Client: I'm looking at a nanobody against ribosome-binding factor A, a bacterial protein that helps mature the small ribosomal subunit. Residue numbers simply count along each chain, so they don't follow an antibody numbering scheme.
Target sequence: MARIRIGRLESELTKIITRTISAKLRDKNLAFITIRNLELSNDMSYAKIFYTFIGKMNKKNVQTALEKSSGVFKSEIAKAKFMRKIPNLIFQFDDISEKTRSLDDIFEKIHAEQDKNENT
Starting nanobody sequence, the first parent sequence: QVQLQESGGGLVQAGGSLRLSCAASGRGFSLIVMGWFRQAPGKEREFVAAVSFPIGYPYNADSVKGRFTISRDNAKNTVSLQMNSLKPEDTAVYYCAASARYPGSIFHEFYWGQGTQVTVSS

The two are predicted to dock like this:
Amino acid sequence: MARIRIGRLESELTKIITRTISAKLRDKNLAFITIRNLELSNDMSYAKIFYTFIGKMNKKNVQTALEKSSGVFKSEIAKAKFMRKIPNLIFQFDDISEKTRSLDDIFEKIHAEQDKNENT
Amino acid sequence: QVQLQESGGGLVQAGGSLRLSCAASGRGFSLIVMGWFRQAPGKEREFVAAVSFPIGYPYNADSVKGRFTISRDNAKNTVSLQMNSLKPEDTAVYYCAASARYPGSIFHEFYWGQGTQVTVSS
């Protein structure tokens, strides 16, 4: 089933991207970044990678660092040998903090994080 | 939940040294990175240093390069920041920060400590 296979590939891509940031890349702009979600296109030609970071980091510097690192990400994906075609990587900042400004949004976020920790 | 506890802050004269420590406590997590941010009065919180827990690779802000050394102890889930040749400009509240992952999750979460004051007098 194509959707189940896509979901497995998304999980593997996420693991590789995350590990590459923490274990291979040596850019201080990426020290405190996390991947929030990854969406692989149906034809597997591109992956949208949603990220966030902590502190008052410059969004443009973080974005540039990720884009400059695309070759390293693609090389690590290729080494894992779970895909024949390596997708183009499109990094998008996830501005969730701008969407969680109300007290209700903050409360929902706390519960979602607790549920996430328990369900995984 | 991961909880971060800083220690080692205080008052020191310019040219002196301090060593900050931060311990991560809780159950069932793996540390990805730990490090330090600082915030001086009226300024934004800024990156100081971090260390990757998988490989121990250190990162330093340009303003502290050569003066501060970050290190980690995997067994104790601790990070330390040795601060040498301190300047009045280093005066700030220093916050420990960590990225950690729980088993079964492929995503990391961020955690902050409460902060510890470092004051460097001339």
């Amino acid at each position: 089933m194509a959707r189940i296979r896509i979901g497995r590939l998304e999980s593997e891509l996420t693991k590789i991207i995350t590990r590459t940031i923490s274990a291979k890349l040596r850019d201080k702009n990426l020290a405190f970044i996390t991947i929030r979600n990854l969406e692989l296109s149906n034809d597997m030609s591109y992956a949208k990678i949603f990220y966030t970071f902590i502190g008052k980091m410059n969004k443009k510097n973080v974005q540039t660092a990720l884009e400059k690192s695309s070759g390293v990400f693609k090389s690590e994906i290729a080494k894992a040998k779970f895909m024949r075609k390596i997708p183009n990587l499109i990094f998008q900042f996830d501005d969730i903090s701008e969407k969680t400004r109300s007290l209700d949004d903050i409360f929902e976020k706390i519960h979602a994080e607790q549920d996430k920790n328990e369900n995984t | 939940q991961v909880q971060l506890q800083e220690s080692g802050g205080g008052l020191v004269q310019a040219g002196g040294s301090l060593r900050l420590s931060c311990a991560a406590s809780g159950r069932g997590f793996s540390l990805i990175v730990m490090g330090w941010f600082r915030q001086a009065p009226g300024k934004e919180r800024e990156f100081v240093a971090a260390v990757s827990f998988p490989i121990g690779y250190p990162y330093n802000a340009d303003s502290v390069k050569g003066r501060f050394t970050i290190s980690r102890d995997n067994a104790k889930n601790t990070v330390s920041l040795q601060m040498n040749s301190l300047k009045p400009e280093d005066t700030a509240v220093y916050y420990c920060a960590a990225s950690a992952r729980y088993p079964g999750s492929i995503f990391h979460e961020f955690y902050w400590g409460q902060g510890t004051q470092v004051t460097v007098s001339s």
Where does the nanobody sit?

Consultant: In the model, it covers a helical stretch of the target from S11 to A31, the strand residues I33 to I35, and a loop from I54 to M57. F32 of the target is the hub: the nanobody's V33, F37, F47, A50, A97 and F110 all pack against it. Around that greasy centre, the nanobody's Y57 and Y59 lie along R26, K28 and A31, I106 reaches S11, T14 and K15, and D62 forms a salt bridge with K28. These structures are computed, and every effect I describe rests on a structure prediction model's score for the interface, not on a measurement. Whether any variant really binds is unknown.

Client: Take a triple variant first: Y59W/A97Y/F110I. What happens?

Consultant: Y59 hydrogen-bonds to the backbone of L25 and packs on K28 and A31. A97 packs on F32, and F110 covers F32 to T34 and T52 to I54. With all three replaced, the modelled interaction gets much weaker, so the parent sequence stays. The model finds no reliable placement for the new side chains. One possible reason is that isoleucine lacks the flat ring of F110, but the three mutations can't be separated here.

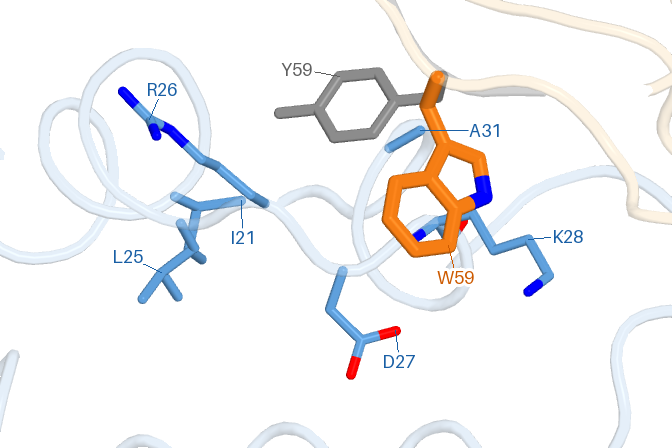
The binder's Y59W laid onto the earlier pose, with the old side chain in gray, the new one in orange and target residues I21, L25, R26, D27, K28 and A31 in blue. Here and below, any dashes link polar atoms that lie close in one sampled model; the text goes by what most predictions agree on, which may be fewer bonds.

Client: And Y57L, a single mutation?

Consultant: Y57 packs on the target's R26. Leucine is also bulky and greasy, but it has no ring. The modelled interaction gets weaker, and Y57 is kept. No dependable contacts can be read for L57. The likely loss is the aromatic face, which can sit favourably against a positively charged arginine.

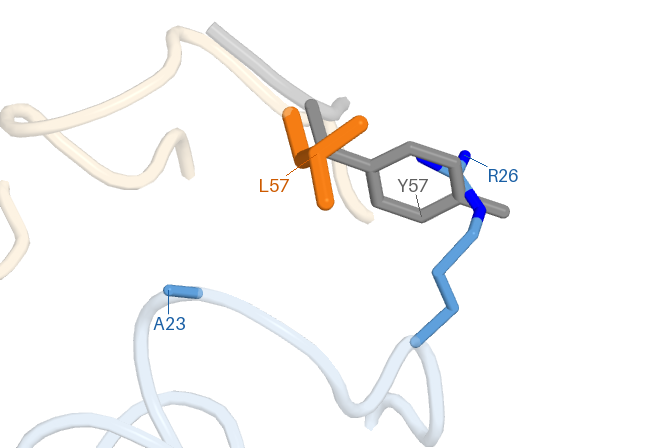
Close-up of the binder's Y57L with target residues A23 and R26.

Client: What about S105A/F110N?

Consultant: S105 has no steady contact with the target, while F110 has the broad greasy contact around F32. Together, the two mutations make the modelled interaction much weaker, and neither is carried forward. The new side chains have no trustworthy position. Polar asparagine is probably a poor replacement for a phenylalanine in greasy surroundings, though this pair alone doesn't prove which mutation is to blame.

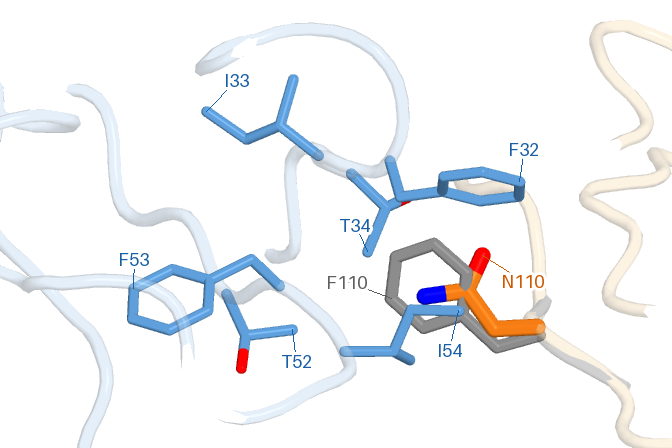
The binder's F110N laid onto the earlier pose, with target residues F32, I33, T34, T52, F53 and I54.

Client: G35S adds only a small side chain. Does it matter?

Consultant: G35 sits in CDR1 and makes only slight contact with F32. Even so, the modelled interaction gets much weaker with serine there, and the glycine stays. The model offers no firm pose to explain it. Perhaps there is little room for anything larger than glycine's hydrogen.

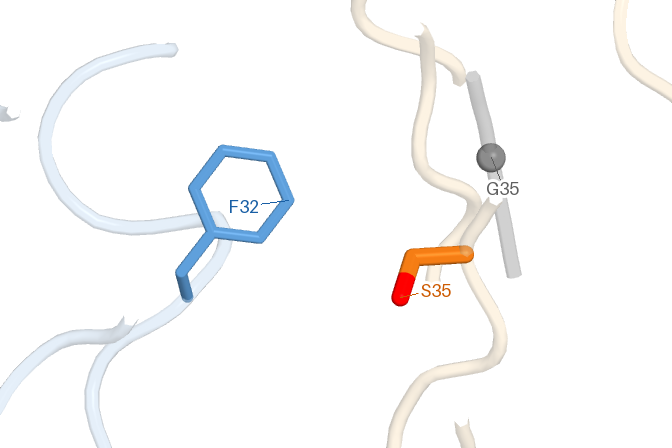
Close-up of the binder's G35S with target residue F32.

Client: Next is P54V/F107T, one mutation in CDR2 and one in CDR3.

Consultant: P54 only grazes S22 of the target. F107 does more, packing on T14, I35, R36 and N37. This time the modelled interaction gets stronger, and both mutations join the parent sequence. V54 now packs on A23, whereas T107 keeps only light contact with T34 and I35. The small greasy contact at A23 may help, but the pair was tried together, so the credit can't be divided.

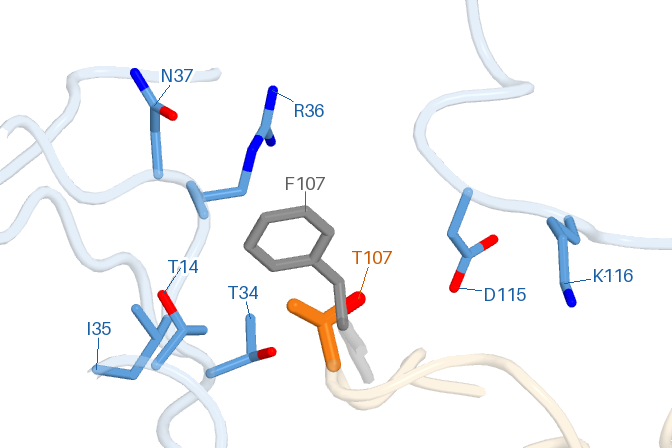
Close-up of the binder's F107T with target residues T14, T34, I35, R36, N37, D115 and K116.

Client: On that new parent sequence, how does Y57S do?

Consultant: Y57 still packs on R26. Serine makes the modelled interaction much weaker, a larger drop than leucine gave on the earlier parent, so the tyrosine remains. S57 has no well-defined pose. Serine lacks both the ring and the bulk, which fits the idea that R26 needs a broad aromatic partner.

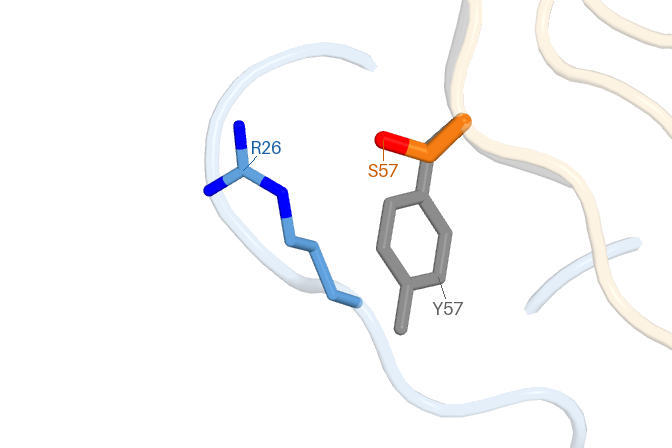
The binder's Y57S laid onto the earlier pose, with target residue R26.

Client: Now F110N by itself, without S105A?

Consultant: In the current parent, F110 packs on F32, I33, T34, F53 and I54. The single mutation leaves the modelled interaction much weaker, and F110 stays. N110 can't be placed with confidence. Here asparagine does the damage alone, probably because a small polar group can't replace a large greasy ring.

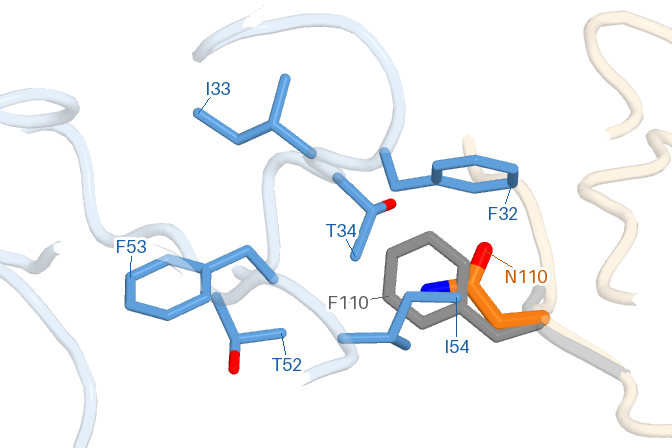
The binder's F110N laid onto the earlier pose, with target residues F32, I33, T34, T52, F53 and I54.

Client: Would A50L/A98D change the centre of the site?

Consultant: A50 packs on F32, and A98 touches the same residue lightly. The modelled interaction becomes much weaker with the pair, and both alanines are retained. Neither new side chain settles into a clear position. Leucine may be too big here, or aspartate's charge may be unwelcome beside F32; the pair doesn't say which.

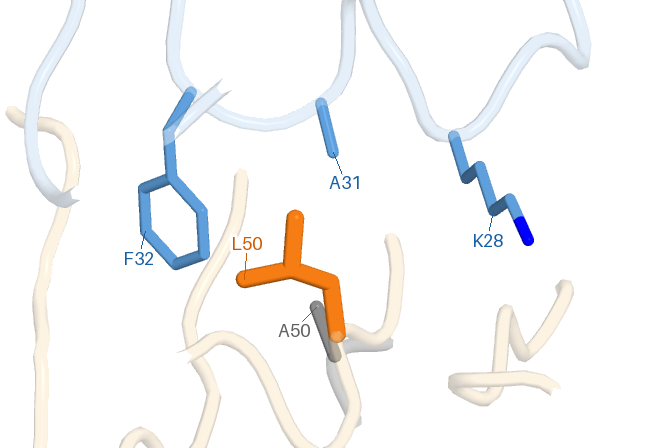
The binder's A50L laid onto the earlier pose, with target residues K28, A31 and F32.

Client: I55Q swaps a greasy side chain for a polar one. Which way does it go?

Consultant: I55 packs on A23. With glutamine, the modelled interaction gets stronger, and Q55 enters the parent sequence. Yet Q55 only skims S22 and A23, so the contacts don't explain the gain. A polar side chain may simply be more at ease than isoleucine where so little is covered.

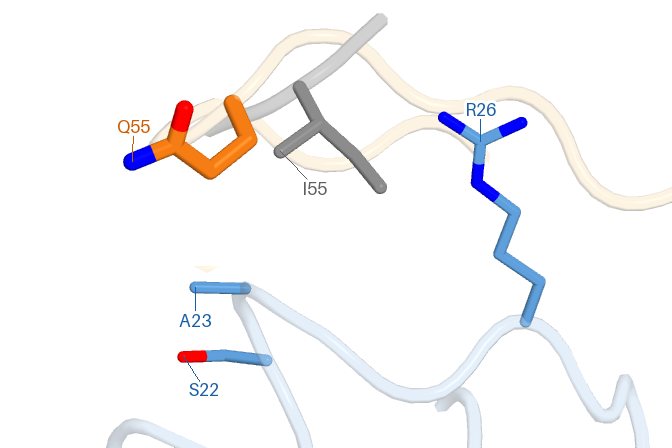
Close-up of the binder's I55Q with target residues S22, A23 and R26.

Client: And H108Y?

Consultant: H108 packs on T18 and T34, and its backbone hydrogen-bonds to T34. Tyrosine makes the modelled interaction much weaker, so the histidine is kept for now. No reliable pose emerges for Y108. Its larger side chain may not fit between those threonines.

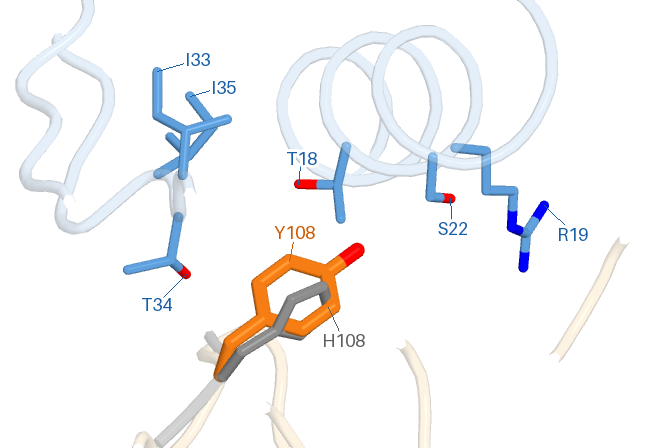
The binder's H108Y laid onto the earlier pose, with target residues T18, R19, S22, I33, T34 and I35.

Client: A50S/S52N is a gentler pair. Is it tolerated?

Consultant: A50 packs on F32, and S52 barely reaches S22. The modelled interaction gets weaker, and the parent sequence is unchanged. That is surprising on contacts alone: S50 still packs on F32, N52 gains a hydrogen bond to the backbone of S22, and Q55 gains one there too. Nothing in the listed contacts accounts for the loss.

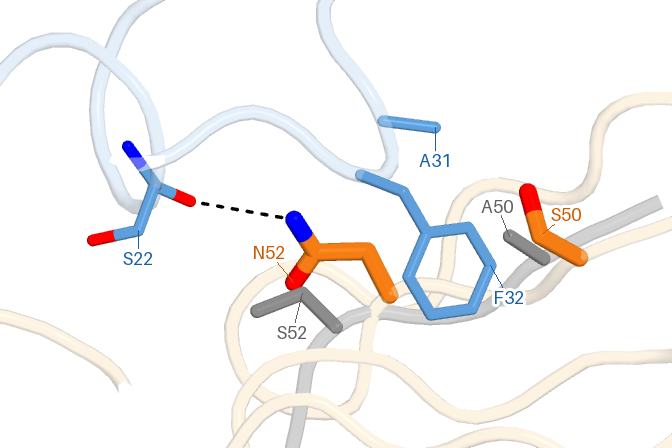
Close-up of the binder's A50S/S52N with target residues S22, A31 and F32.

Client: How about I106S in CDR3?

Consultant: I106 packs on S11 and T14 in the current parent. Serine leaves the modelled interaction much weaker, and isoleucine stays. S106 still packs on T14, and its backbone gains a hydrogen bond to T18, but the contact with S11 is gone. The loss of greasy surface probably outweighs the new bond.

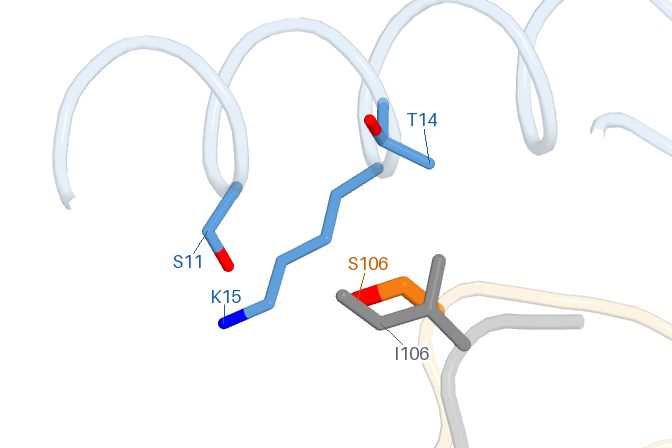
Close-up of the binder's I106S with target residues S11, T14 and K15.

Client: Then a triple variant: V33N/S105A/H108N.

Consultant: V33 packs on F32, S105 has no steady contact, and H108 packs on T18 and T34 with a backbone hydrogen bond to T34. The modelled interaction gets stronger, and all three mutations are carried forward. N33 hydrogen-bonds to the backbone of A31 while packing on A31 and F32. A105 brushes R19, and N108 keeps the backbone bond to T34 but loses the packing. Elsewhere, F37 gains contact with G55, E44 with K56, and R45 forms a backbone bond with K56. The added bond at N33 is a plausible contributor, but no mutation can be credited alone.

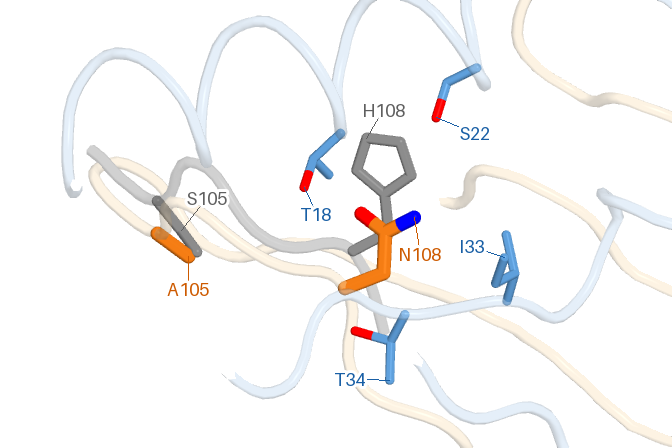
Close-up of the binder's S105A and H108N with target residues T18, S22, I33 and T34.

Client: Does S52N do better alone on this parent sequence?

Consultant: S52 still touches S22 only faintly. By itself, asparagine makes the modelled interaction weaker, and the serine stays. N52 does hydrogen-bond to the backbone of S22, but Q55 loses its own bond there, V54 loses its packing on S22, and F47 loses M57. The new bond seems to be paid for by its neighbours.

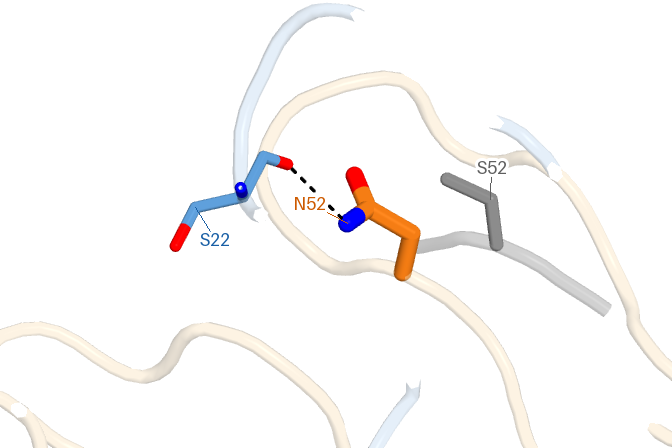
Close-up of the binder's S52N with target residue S22.

Client: G35I/Y57D revisits two familiar positions. What is the result?

Consultant: G35 lightly touches F32, and Y57 packs on R26. The modelled interaction gets much weaker with both replaced, so the parent sequence holds. Neither new side chain has a credible pose. Aspartate's negative charge might have been expected to suit R26, but it brings no ring, and isoleucine is far larger than glycine. The two effects can't be told apart.

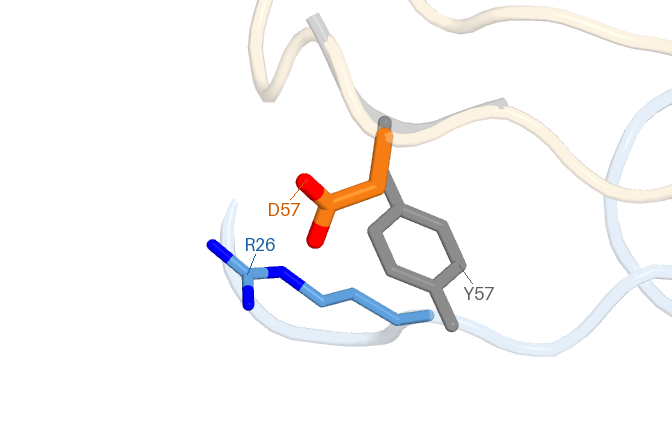
The binder's Y57D laid onto the earlier pose, with target residue R26.

Client: And V54I/A105P, where the first mutation adds just one carbon?

Consultant: V54 packs on S22 and A23, and A105 skims R19. The modelled interaction gets weaker, and neither mutation is kept. I54 holds A23 but not S22, and P105 has no steady contact. F37 also loses G55, and R45 loses its backbone bond to K56. Those losses fit the result, but they don't show which mutation causes it.

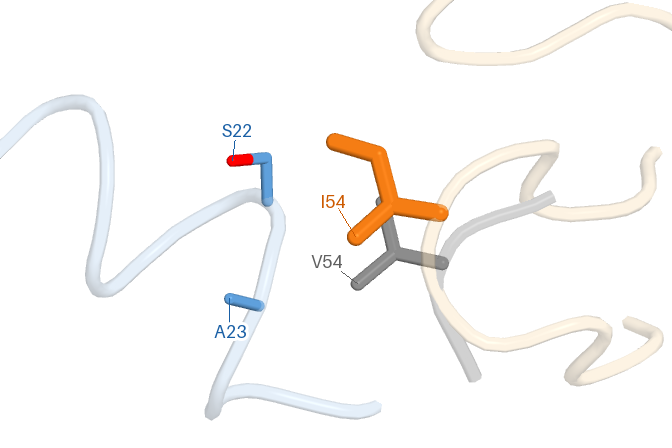
Close-up of the binder's V54I with target residues S22 and A23.

Client: What does Y59Q/F110T do?

Consultant: Y59 now packs on R26, D27, K28 and A31, while F110 packs on F32, I33, T34 and I54. This pair makes the modelled interaction much weaker, and both aromatics stay. Q59 hydrogen-bonds to the backbone of R26 and K28, and T110 to that of F32, but much of the packing disappears. The new polar bonds probably don't repay the lost greasy contact.

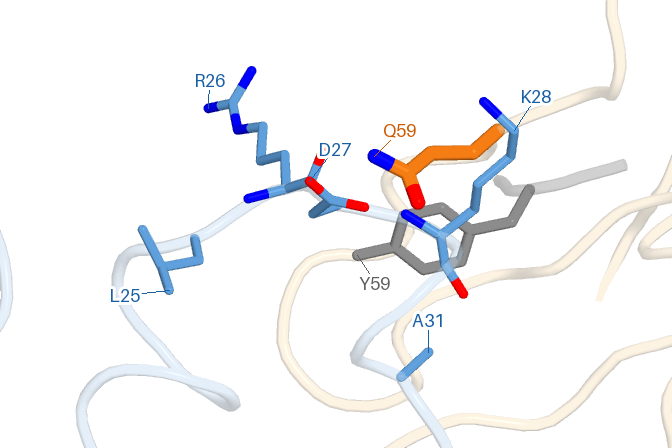
Close-up of the binder's Y59Q with target residues L25, R26, D27, K28 and A31.

Client: Which sequence comes out best overall?

Consultant: The parent sequence as it now stands, carrying V33N, P54V, I55Q, S105A, F107T and H108N. Its modelled interaction is much stronger than that of the starting nanobody.
Best predicted nanobody sequence: QVQLQESGGGLVQAGGSLRLSCAASGRGFSLINMGWFRQAPGKEREFVAAVSFVQGYPYNADSVKGRFTISRDNAKNTVSLQMNSLKPEDTAVYYCAASARYPGAITNEFYWGQGTQVTVSS

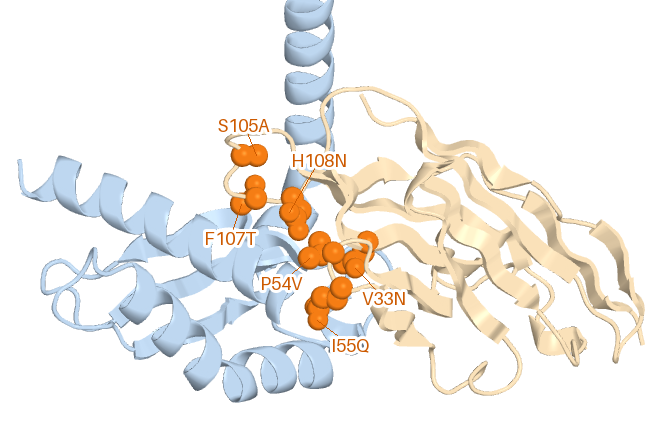
The whole final complex, with the target in pale blue, the binder in pale orange and the side chains that differ from the start as orange spheres.

Client: So what does this target want from a binder?

Consultant: The predictions favor a large aromatic side chain at F110, over F32 and its neighbours. Asparagine fails there alone, and isoleucine and threonine fail only in combinations. They also favor an aromatic at Y57 facing R26, since leucine and serine each weaken the model. Y59 looks valuable as well, though its replacements were never tested alone. I106 should stay greasy, beside S11 and T14.

Some positions call for restraint. G35 is best left without a side chain, and S52 is best left as serine, even though asparagine adds a hydrogen bond. A50 and A97 are safest small, but that advice rests on combined mutations. At 108, tyrosine is disfavored, while asparagine is accepted as part of a group.

At the edges, polar groups can help: Q55 is favored alone, and N33 within a group. V54 and T107 are favored as a pair. D62 opposite K28 and E44 near K56 are sensible charge matches to keep, although neither was varied. Above all, avoid trading broad contact around F32 for a few polar bonds, and don't judge a mutation by its new hydrogen bond alone.